# Design review: a nanobody against a polyhydroxyalkanoic acid system protein

The starting design was a 116-residue nanobody (VHH) directed at a polyhydroxyalkanoic acid system family protein from Candidatus Accumulibacter, or possibly one domain of it.

Target sequence: MSDIIIRRQHGKSLAEARASAEHMAAELKEEFDLDYIWIGNVMRFKRPGVAGELSVNDQTVALNIRLGLLLFALKPAIEREIHRFFDENFPS

Starting nanobody: EVQLVESGGGQVETGGSLRLSCQASGSNFSRYNMAWFRQRPGKEREFVATIFVLGGFRTYGSSVKGRFTISRDNAKSTVYLQMNSLKPEDTAVYYCYAEYIDPNSWGQGTQVTVSS

Computed backbone of the complex, before any changes:
Amino acid sequence: MSDIIIRRQHGKSLAEARASAEHMAAELKEEFDLDYIWIGNVMRFKRPGVAGELSVNDQTVALNIRLGLLLFALKPAIEREIHRFFDENFPS
Amino acid sequence: EVQLVESGGGQVETGGSLRLSCQASGSNFSRYNMAWFRQRPGKEREFVATIFVLGGFRTYGSSVKGRFTISRDNAKSTVYLQMNSLKPEDTAVYYCYAEYIDPNSWGQGTQVTVSS
Repeated sequence: MSDIIIRRQHGKSLAEARASAEHMAAELKEEFDLDYIWIGNVMRFKRPGVAGELSVNDQTVALNIRLGLLLFALKPAIEREIHRFFDENFPS
Repeated sequence: EVQLVESGGGQVETGGSLRLSCQASGSNFSRYNMAWFRQRPGKEREFVATIFVLGGFRTYGSSVKGRFTISRDNAKSTVYLQMNSLKPEDTAVYYCYAEYIDPNSWGQGTQVTVSS
């Protein structure tokens, strides 16, 4: 069902990982008009042609993304940008 | 969800021009990526053009690039397809498509016929 799946160990407390995810979401909202809400430790998000969820637990952060028909051809470029945002907000 | 109604189809001679319109009804039109697809006789539906929300970026199918132009007017909730230098192989039903993700919408289609 997901077109892009990313999982990483974050090496933070749950609270710190949650704050990093919120910072990343705020940046994406500013740059790409991404709407999001938190339901517990799962963030659900949408923008035109993109929907997904980000899950945070004590050890890992996981991202699952679905792409619409018009954006699917751009998947490699979108995935590269997502990895860039992850590296900025969840540096190893 | 948006509902889409295409118009502007018709018969035109080779080398001619037509402009298709797609009127959207519903809220949040400005948040949808908009596109045109077409279905030629005996063929599968194929991509024609897209205009994305982000940056107004536009892409075109290789067979129409340089001849067709997609545009949108958010104040009028309308997307357009300007078709120039039409060829008989452009004969098709043209469909408007709106994409957000879970509410995606197709129009009913408008016939374009290009005669020799």

Numbering is sequential along each chain and follows no antibody scheme. All structures and effects on binding came from computational prediction, not from experiments.

The nanobody gathered A35, F37, T50, F52 and Y97 around a helical run of target leucines, L69 to L71. In CDR3, E99 hydrogen-bonded to the backbone of target L69 and L70, while Y100 lay along target K46 to G49. Binder I101 covered target G49 to A51, R66 and L67, and binder D102 formed a salt bridge with that arginine. Binder N33 and V53 met target P48, and binder L54 rested on target F32.

Each mutant was compared with its parent, the best design up to that point. All mutations were in the binder.

## 1. F52->Y and N104->D

F52 in CDR2 lay against target L70 and L71, while N104 in CDR3 had no lasting contact. Predicted binding improved, and this mutant became the parent.

Y52 kept both leucines, reached target L74 and hydrogen-bonded to the backbone of target L70. Elsewhere, binder R31 engaged target D33, R47 and P48, while binder Y100 lost its contacts with target K46, R47 and G49. The added hydroxyl plausibly helped by anchoring a ring that already suited the leucines, although neither mutation was tested alone.

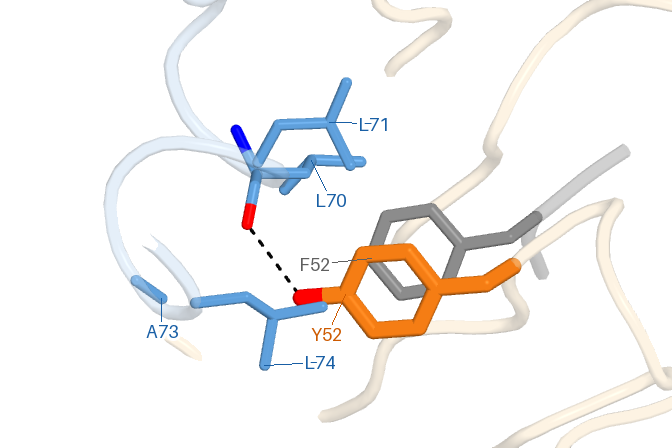
F52->Y beside target L70, L71, A73 and L74, with the old side chain gray, the new one orange and target residues blue. Here and below, any dashes link polar atoms that lie close in one sampled model; the text goes by what most predictions agree on, which may be fewer bonds.

## 2. T50->W, Y97->G and I101->V

T50 in CDR2 touched target L70. In CDR3, Y97 touched target L69 and L70, and I101 covered the patch around target V50 and L67. Predicted affinity fell sharply, and the parent was kept.

The mutant could not be placed reliably on the target. Tryptophan may have crowded target L70 while the two smaller residues gave up packing.

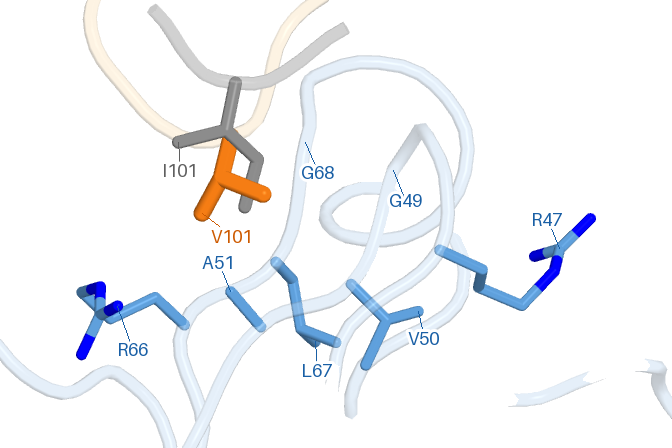
I101->V among target R47, G49 to A51 and R66 to G68.

## 3. M34->L

M34 in CDR1 only grazed target L70. The mutation was predicted to be neutral and was not retained. Leucine made equally marginal contact, which suggests that either hydrophobic residue could serve here.

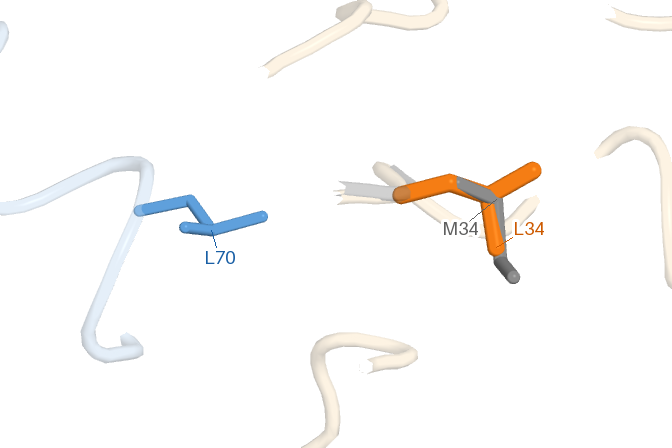
M34->L near target L70.

## 4. R58->I

R58 in CDR2 had no persistent partner on the target. Predicted binding was essentially unchanged, so the parent stood. Isoleucine found no partner either, and the position probably lay too far from the interface for its charge to matter.

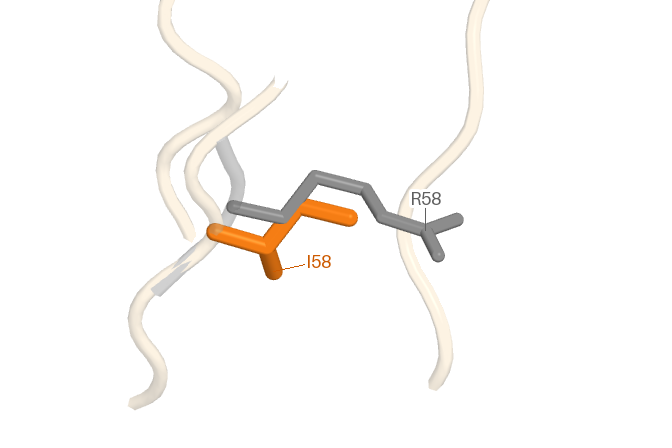
R58->I, with no target residue close enough to be drawn.

## 5. Y32->F and N33->Y

In CDR1, Y32 rested on target P48, and N33 brushed target L70 and L71. The pair was predicted to be strongly deleterious and was dropped.

No dependable binding mode emerged. A large ring at position 33 may have lacked room beside the leucines, but the lost hydroxyl at position 32 could also have mattered.

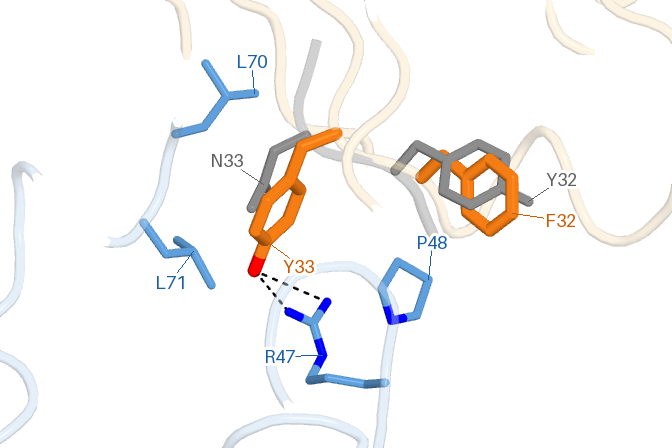
N33->Y and Y32->F with target R47, P48, L70 and L71.

## 6. L54->I

L54 in CDR2 leaned on target F32. Predicted affinity held about level, and leucine stayed. Isoleucine met the same ring, probably offering a similar amount of hydrophobic surface.

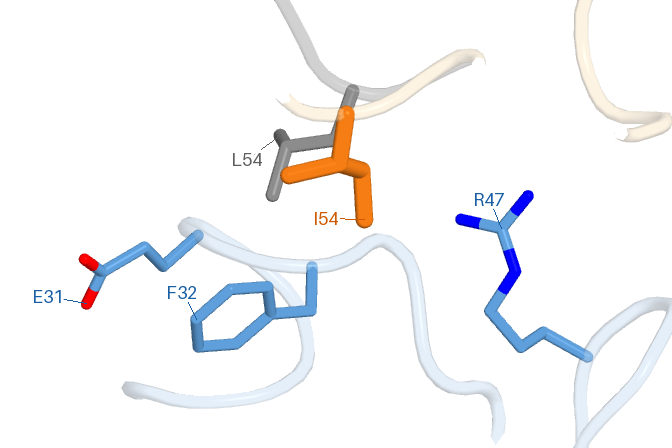
L54->I beside target E31, F32 and R47.

## 7. R31->W, Y97->E and Y100->L

R31 in CDR1 formed salt bridges with target D33 and D35. Y97 lay on target L69 and L70, and Y100 on target P48. Together the mutations were predicted to diminish binding greatly, and none was kept.

The modelled complex was too uncertain to give contacts. Likely costs were the loss of a positive charge facing two aspartates and the arrival of a carboxylate against leucines.

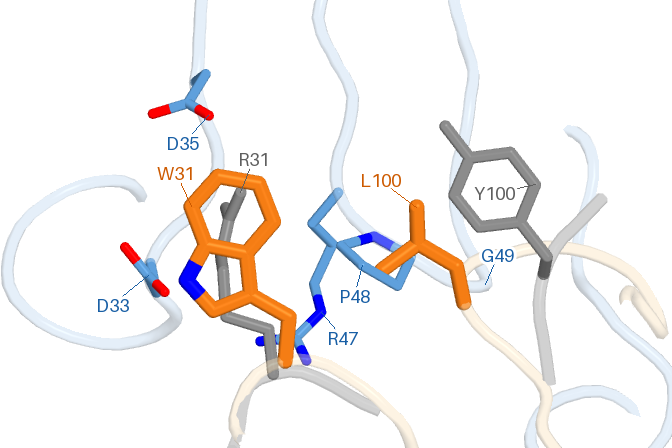
R31->W and Y100->L overlaid on the parent's pose, with target D33, D35 and R47 to G49.

## 8. R31->Y, Y32->D and Y52->F

R31 paired with the target's aspartates, Y32 touched target P48, and Y52 bonded to the backbone of target L70. Predicted binding was severely reduced, leaving the parent in place.

The nanobody had no well-defined placement. Tyrosine could not replace the salt bridges, and phenylalanine lacked the bonding hydroxyl. Since the starting design had docked with F52, the CDR1 mutations probably contributed.

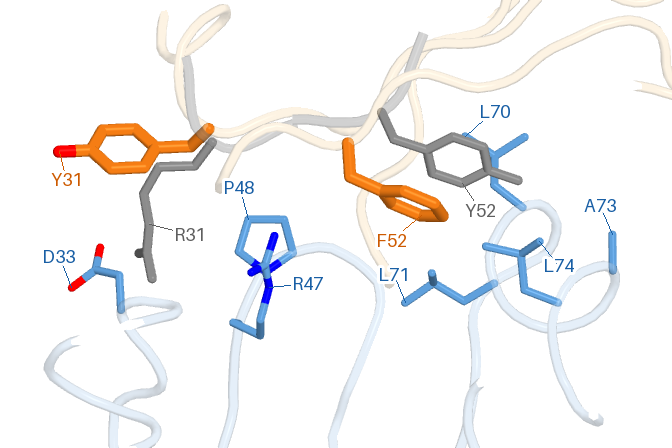
Y52->F and R31->Y with target D33, R47, P48, L70, L71 and L74.

## 9. Y32->E and Y52->P

Y32 sat against target P48, and Y52 against target L70, L71 and L74. A steep fall in predicted affinity ruled this mutant out.

Its position on the target was unresolved. Removing both rings presumably cost packing on two parts of the site, and proline may also have distorted CDR2.

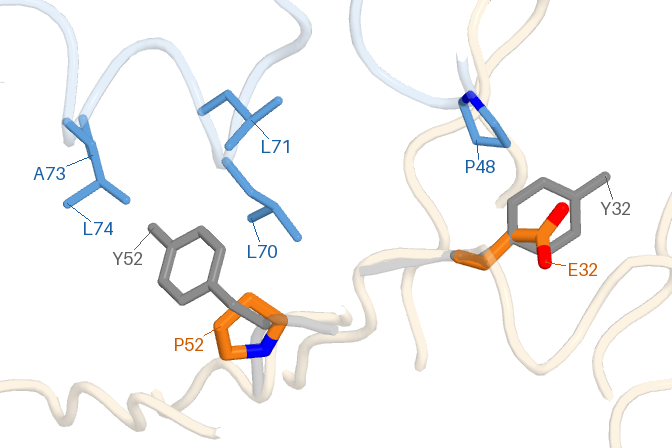
Y52->P and Y32->E overlaid on the parent's pose, with target P48, L70, L71 and L74.

## 10. N33->K, V53->N and Y97->D

N33 skimmed target L70 and L71, V53 in CDR2 scarcely reached target R47, and Y97 pressed on target L69 and L70. The combination was predicted to be highly deleterious and was discarded.

No trustworthy complex was obtained. Two new charges beside the leucines were a plausible cause, since nonpolar surface cannot replace the water that charged groups shed on burial.

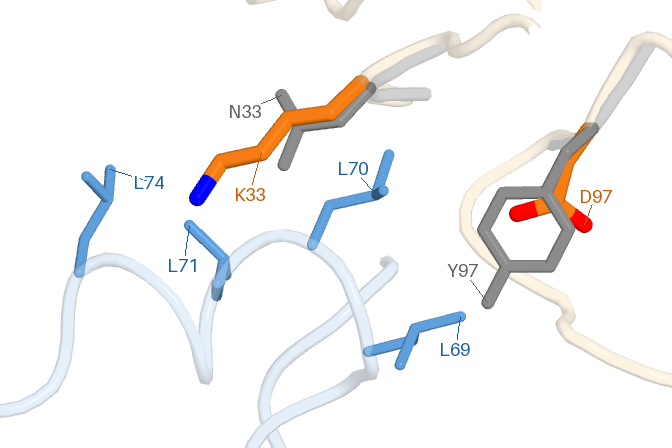
N33->K and Y97->D overlaid on the parent's pose, with target L69 to L71 and L74.

## 11. Y100->F

Y100 in CDR3 rested on target P48. Removing its hydroxyl was predicted to boost binding, and the mutant became the parent.

F100 touched the same proline and gained no new partner, so the contacts did not explain the improvement.

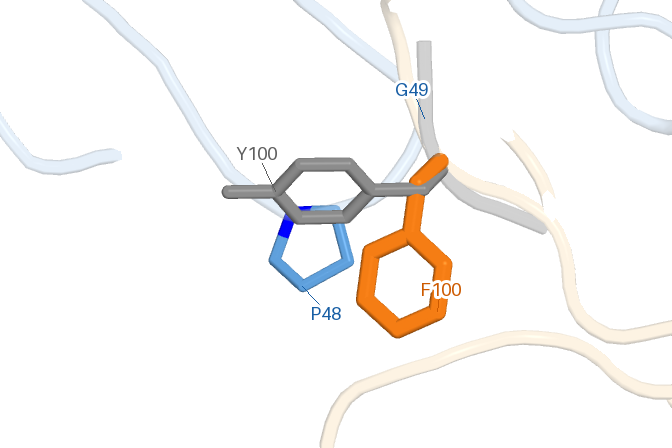
Y100->F beside target P48 and G49.

## 12. Y52->I, F57->I and E99->I

Y52 lay on the target's leucines, and F57 in CDR2 just reached target L74. E99 hydrogen-bonded to the backbone of target L69, L70 and L71. Predicted affinity dropped far below that of the parent, which was retained.

The prediction settled on no reliable arrangement. Glutamate likely capped exposed backbone NH groups at the start of the target helix, which isoleucine cannot do. Losing the Y52 ring and hydroxyl may have added to the cost.

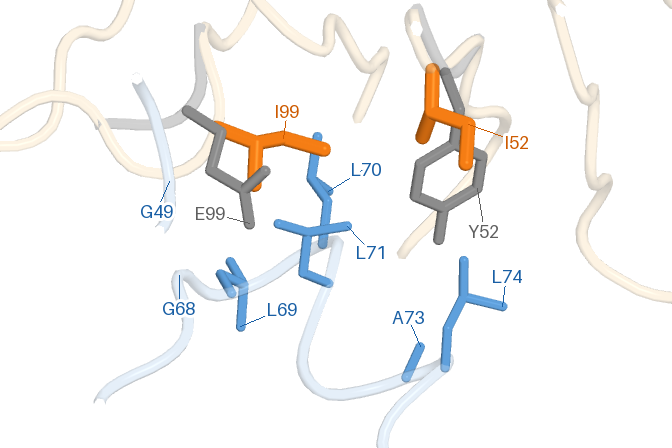
E99->I and Y52->I overlaid on the parent's pose, with target G49, G68 to L71 and L74.

## 13. V53->L and D102->L

V53 made only glancing contact with target R47, whereas D102 in CDR3 paired with target R66. Predicted binding was much reduced, and both mutations were set aside.

The new contacts could not be read with confidence. Loss of the salt bridge was the simplest explanation, though extra bulk at position 53 could not be excluded.

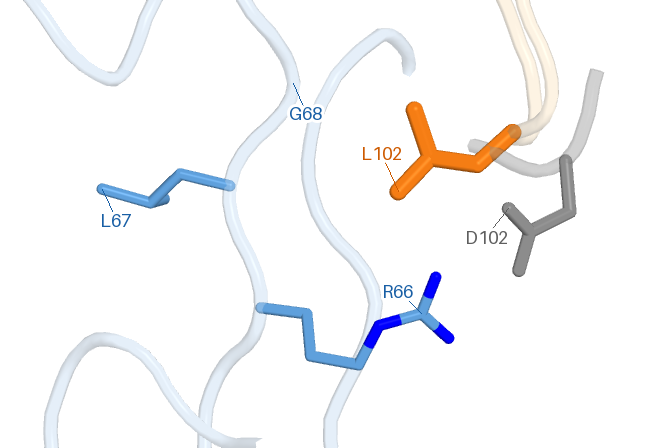
D102->L near target R66, L67 and G68.

## 14. L54->I

This mutation recurred in the parent carrying F100, where L54 still touched target F32. It was again predicted to be neutral and was not adopted. I54 reached target R47 as well as target F32, apparently to little effect.

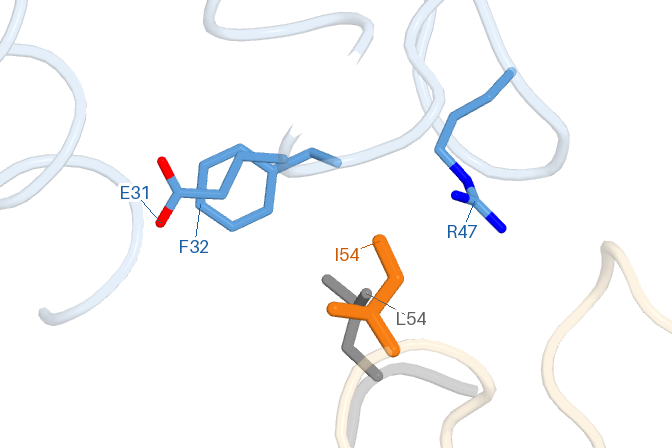
L54->I with target E31, F32 and R47.

## 15. F57->L

F57 lay at the limit of contact with target L74. Predicted binding was about unchanged, and the parent remained. L57 settled more fully against that leucine, but this peripheral contact seemingly added little by itself.

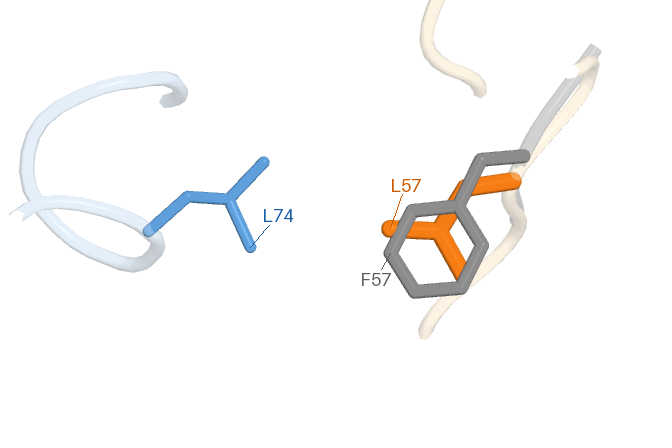
F57->L beside target L74.

## 16. L54->I, F57->L and F100->D

L54 touched target F32, F57 grazed target L74, and F100 lay on target P48. Predicted affinity rose, and all three mutations passed into the new parent.

I54 kept its contact with target F32, and L57 packed against target L74. D100 stayed on target P48 and added a hydrogen bond to the backbone of target G49. That bond was a plausible source of the gain, because the other two mutations had each been predicted to be neutral. D100 was never tested alone, however, so the three may have acted together.

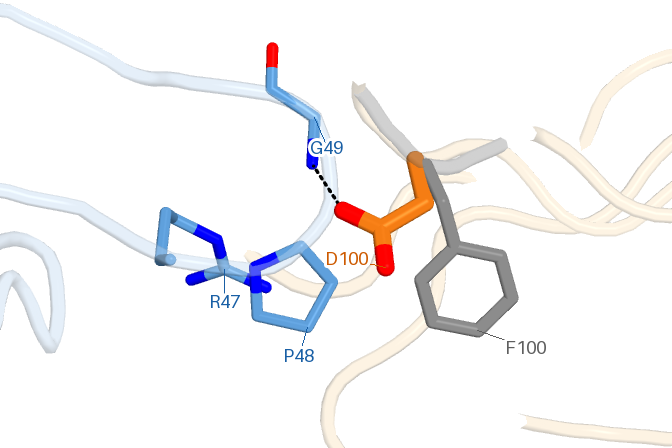
F100->D beside target R47, P48 and G49.

## 17. R31->E and I54->Y

R31 formed salt bridges with target D33 and D35, while I54 rested on target F32. The pair was predicted to be deleterious and was not carried forward.

Binder E31 kept the contact with target P48 and the bond from its own backbone to target R47. It lost both salt bridges and the bond to the backbone of target D33, and put a negative charge near that aspartate. Y54 still met target F32, making charge reversal the likelier cause.

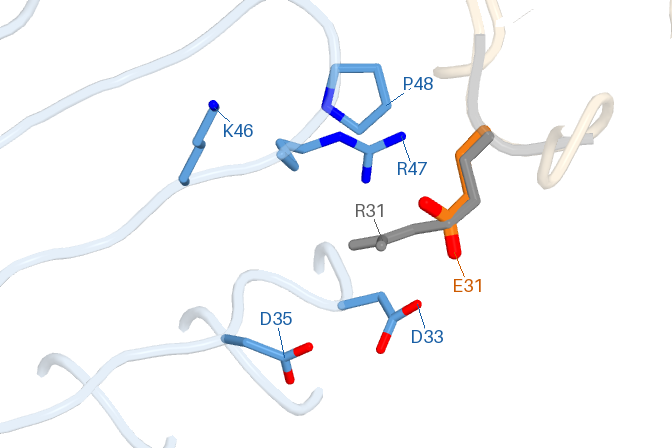
R31->E among target D33, D35 and K46 to P48.

## 18. I54->K, L57->N and E99->K

I54 and L57 touched target F32 and L74, respectively, and E99 bonded to the backbone of target L69 to L71. Predicted binding fell heavily, and the parent was kept.

No credible docking emerged. Lysine cannot accept hydrogen bonds from backbone NH groups, so it probably broke the helix cap. The more polar residues at 54 and 57 may also have suited their hydrophobic partners poorly.

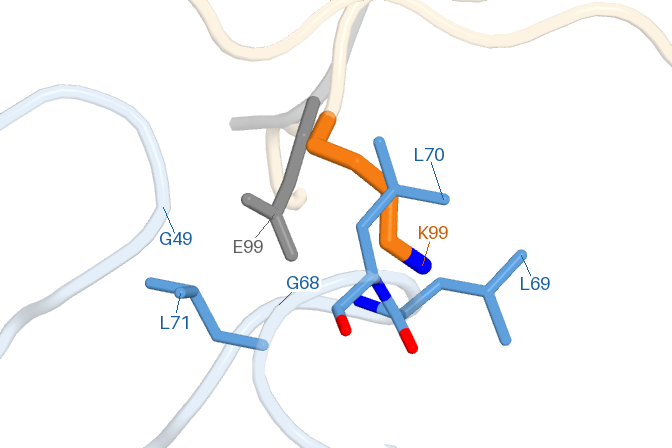
E99->K overlaid on the parent's pose, with target G49 and G68 to L71.

## The final design

Mutant 16 was the best overall, carrying F52->Y, L54->I, F57->L, Y100->D and N104->D relative to the start. Its predicted binding was greatly improved over the starting design, and its interface was modelled with confidence.

Final sequence: EVQLVESGGGQVETGGSLRLSCQASGSNFSRYNMAWFRQRPGKEREFVATIYVIGGLRTYGSSVKGRFTISRDNAKSTVYLQMNSLKPEDTAVYYCYAEDIDPDSWGQGTQVTVSS

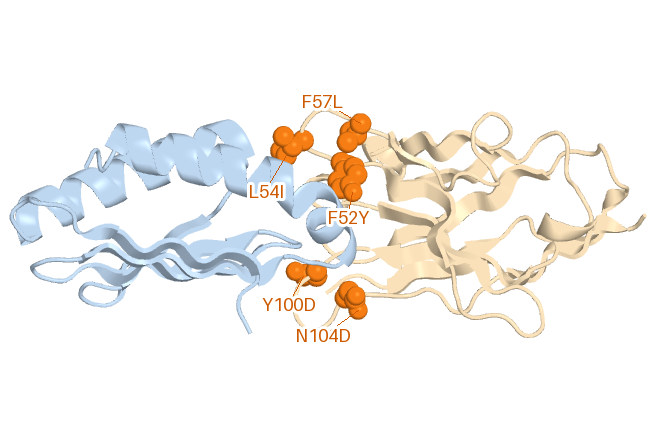
The final complex, with the target pale blue, the binder pale orange and side chains that differ from the start as orange spheres.

## What this target wants from a binder

The predictions favored an uncharged, largely hydrophobic surface around target L69, L70, L71 and L74, supplied by binder A35, F37, T50, Y52, L57 and Y97. Binder Y32 covered target P48, I101 covered the patch around target V50, and either leucine or isoleucine at 54 suited target F32.

They also favored polar groups with specific partners: binder E99 and Y52 on the backbone of the target helix, R31 facing target D33 and D35, and D102 facing target R66. Position 100 did not require a ring, since the best design used aspartate to reach the backbone of target G49.

The predictions argued against charges at binder 33 or 97, acids at 31 or 32, and removal of the Y52, Y97, E99 or D102 side chains. These warnings all came from combined mutations, so the cost of each alone remained uncertain.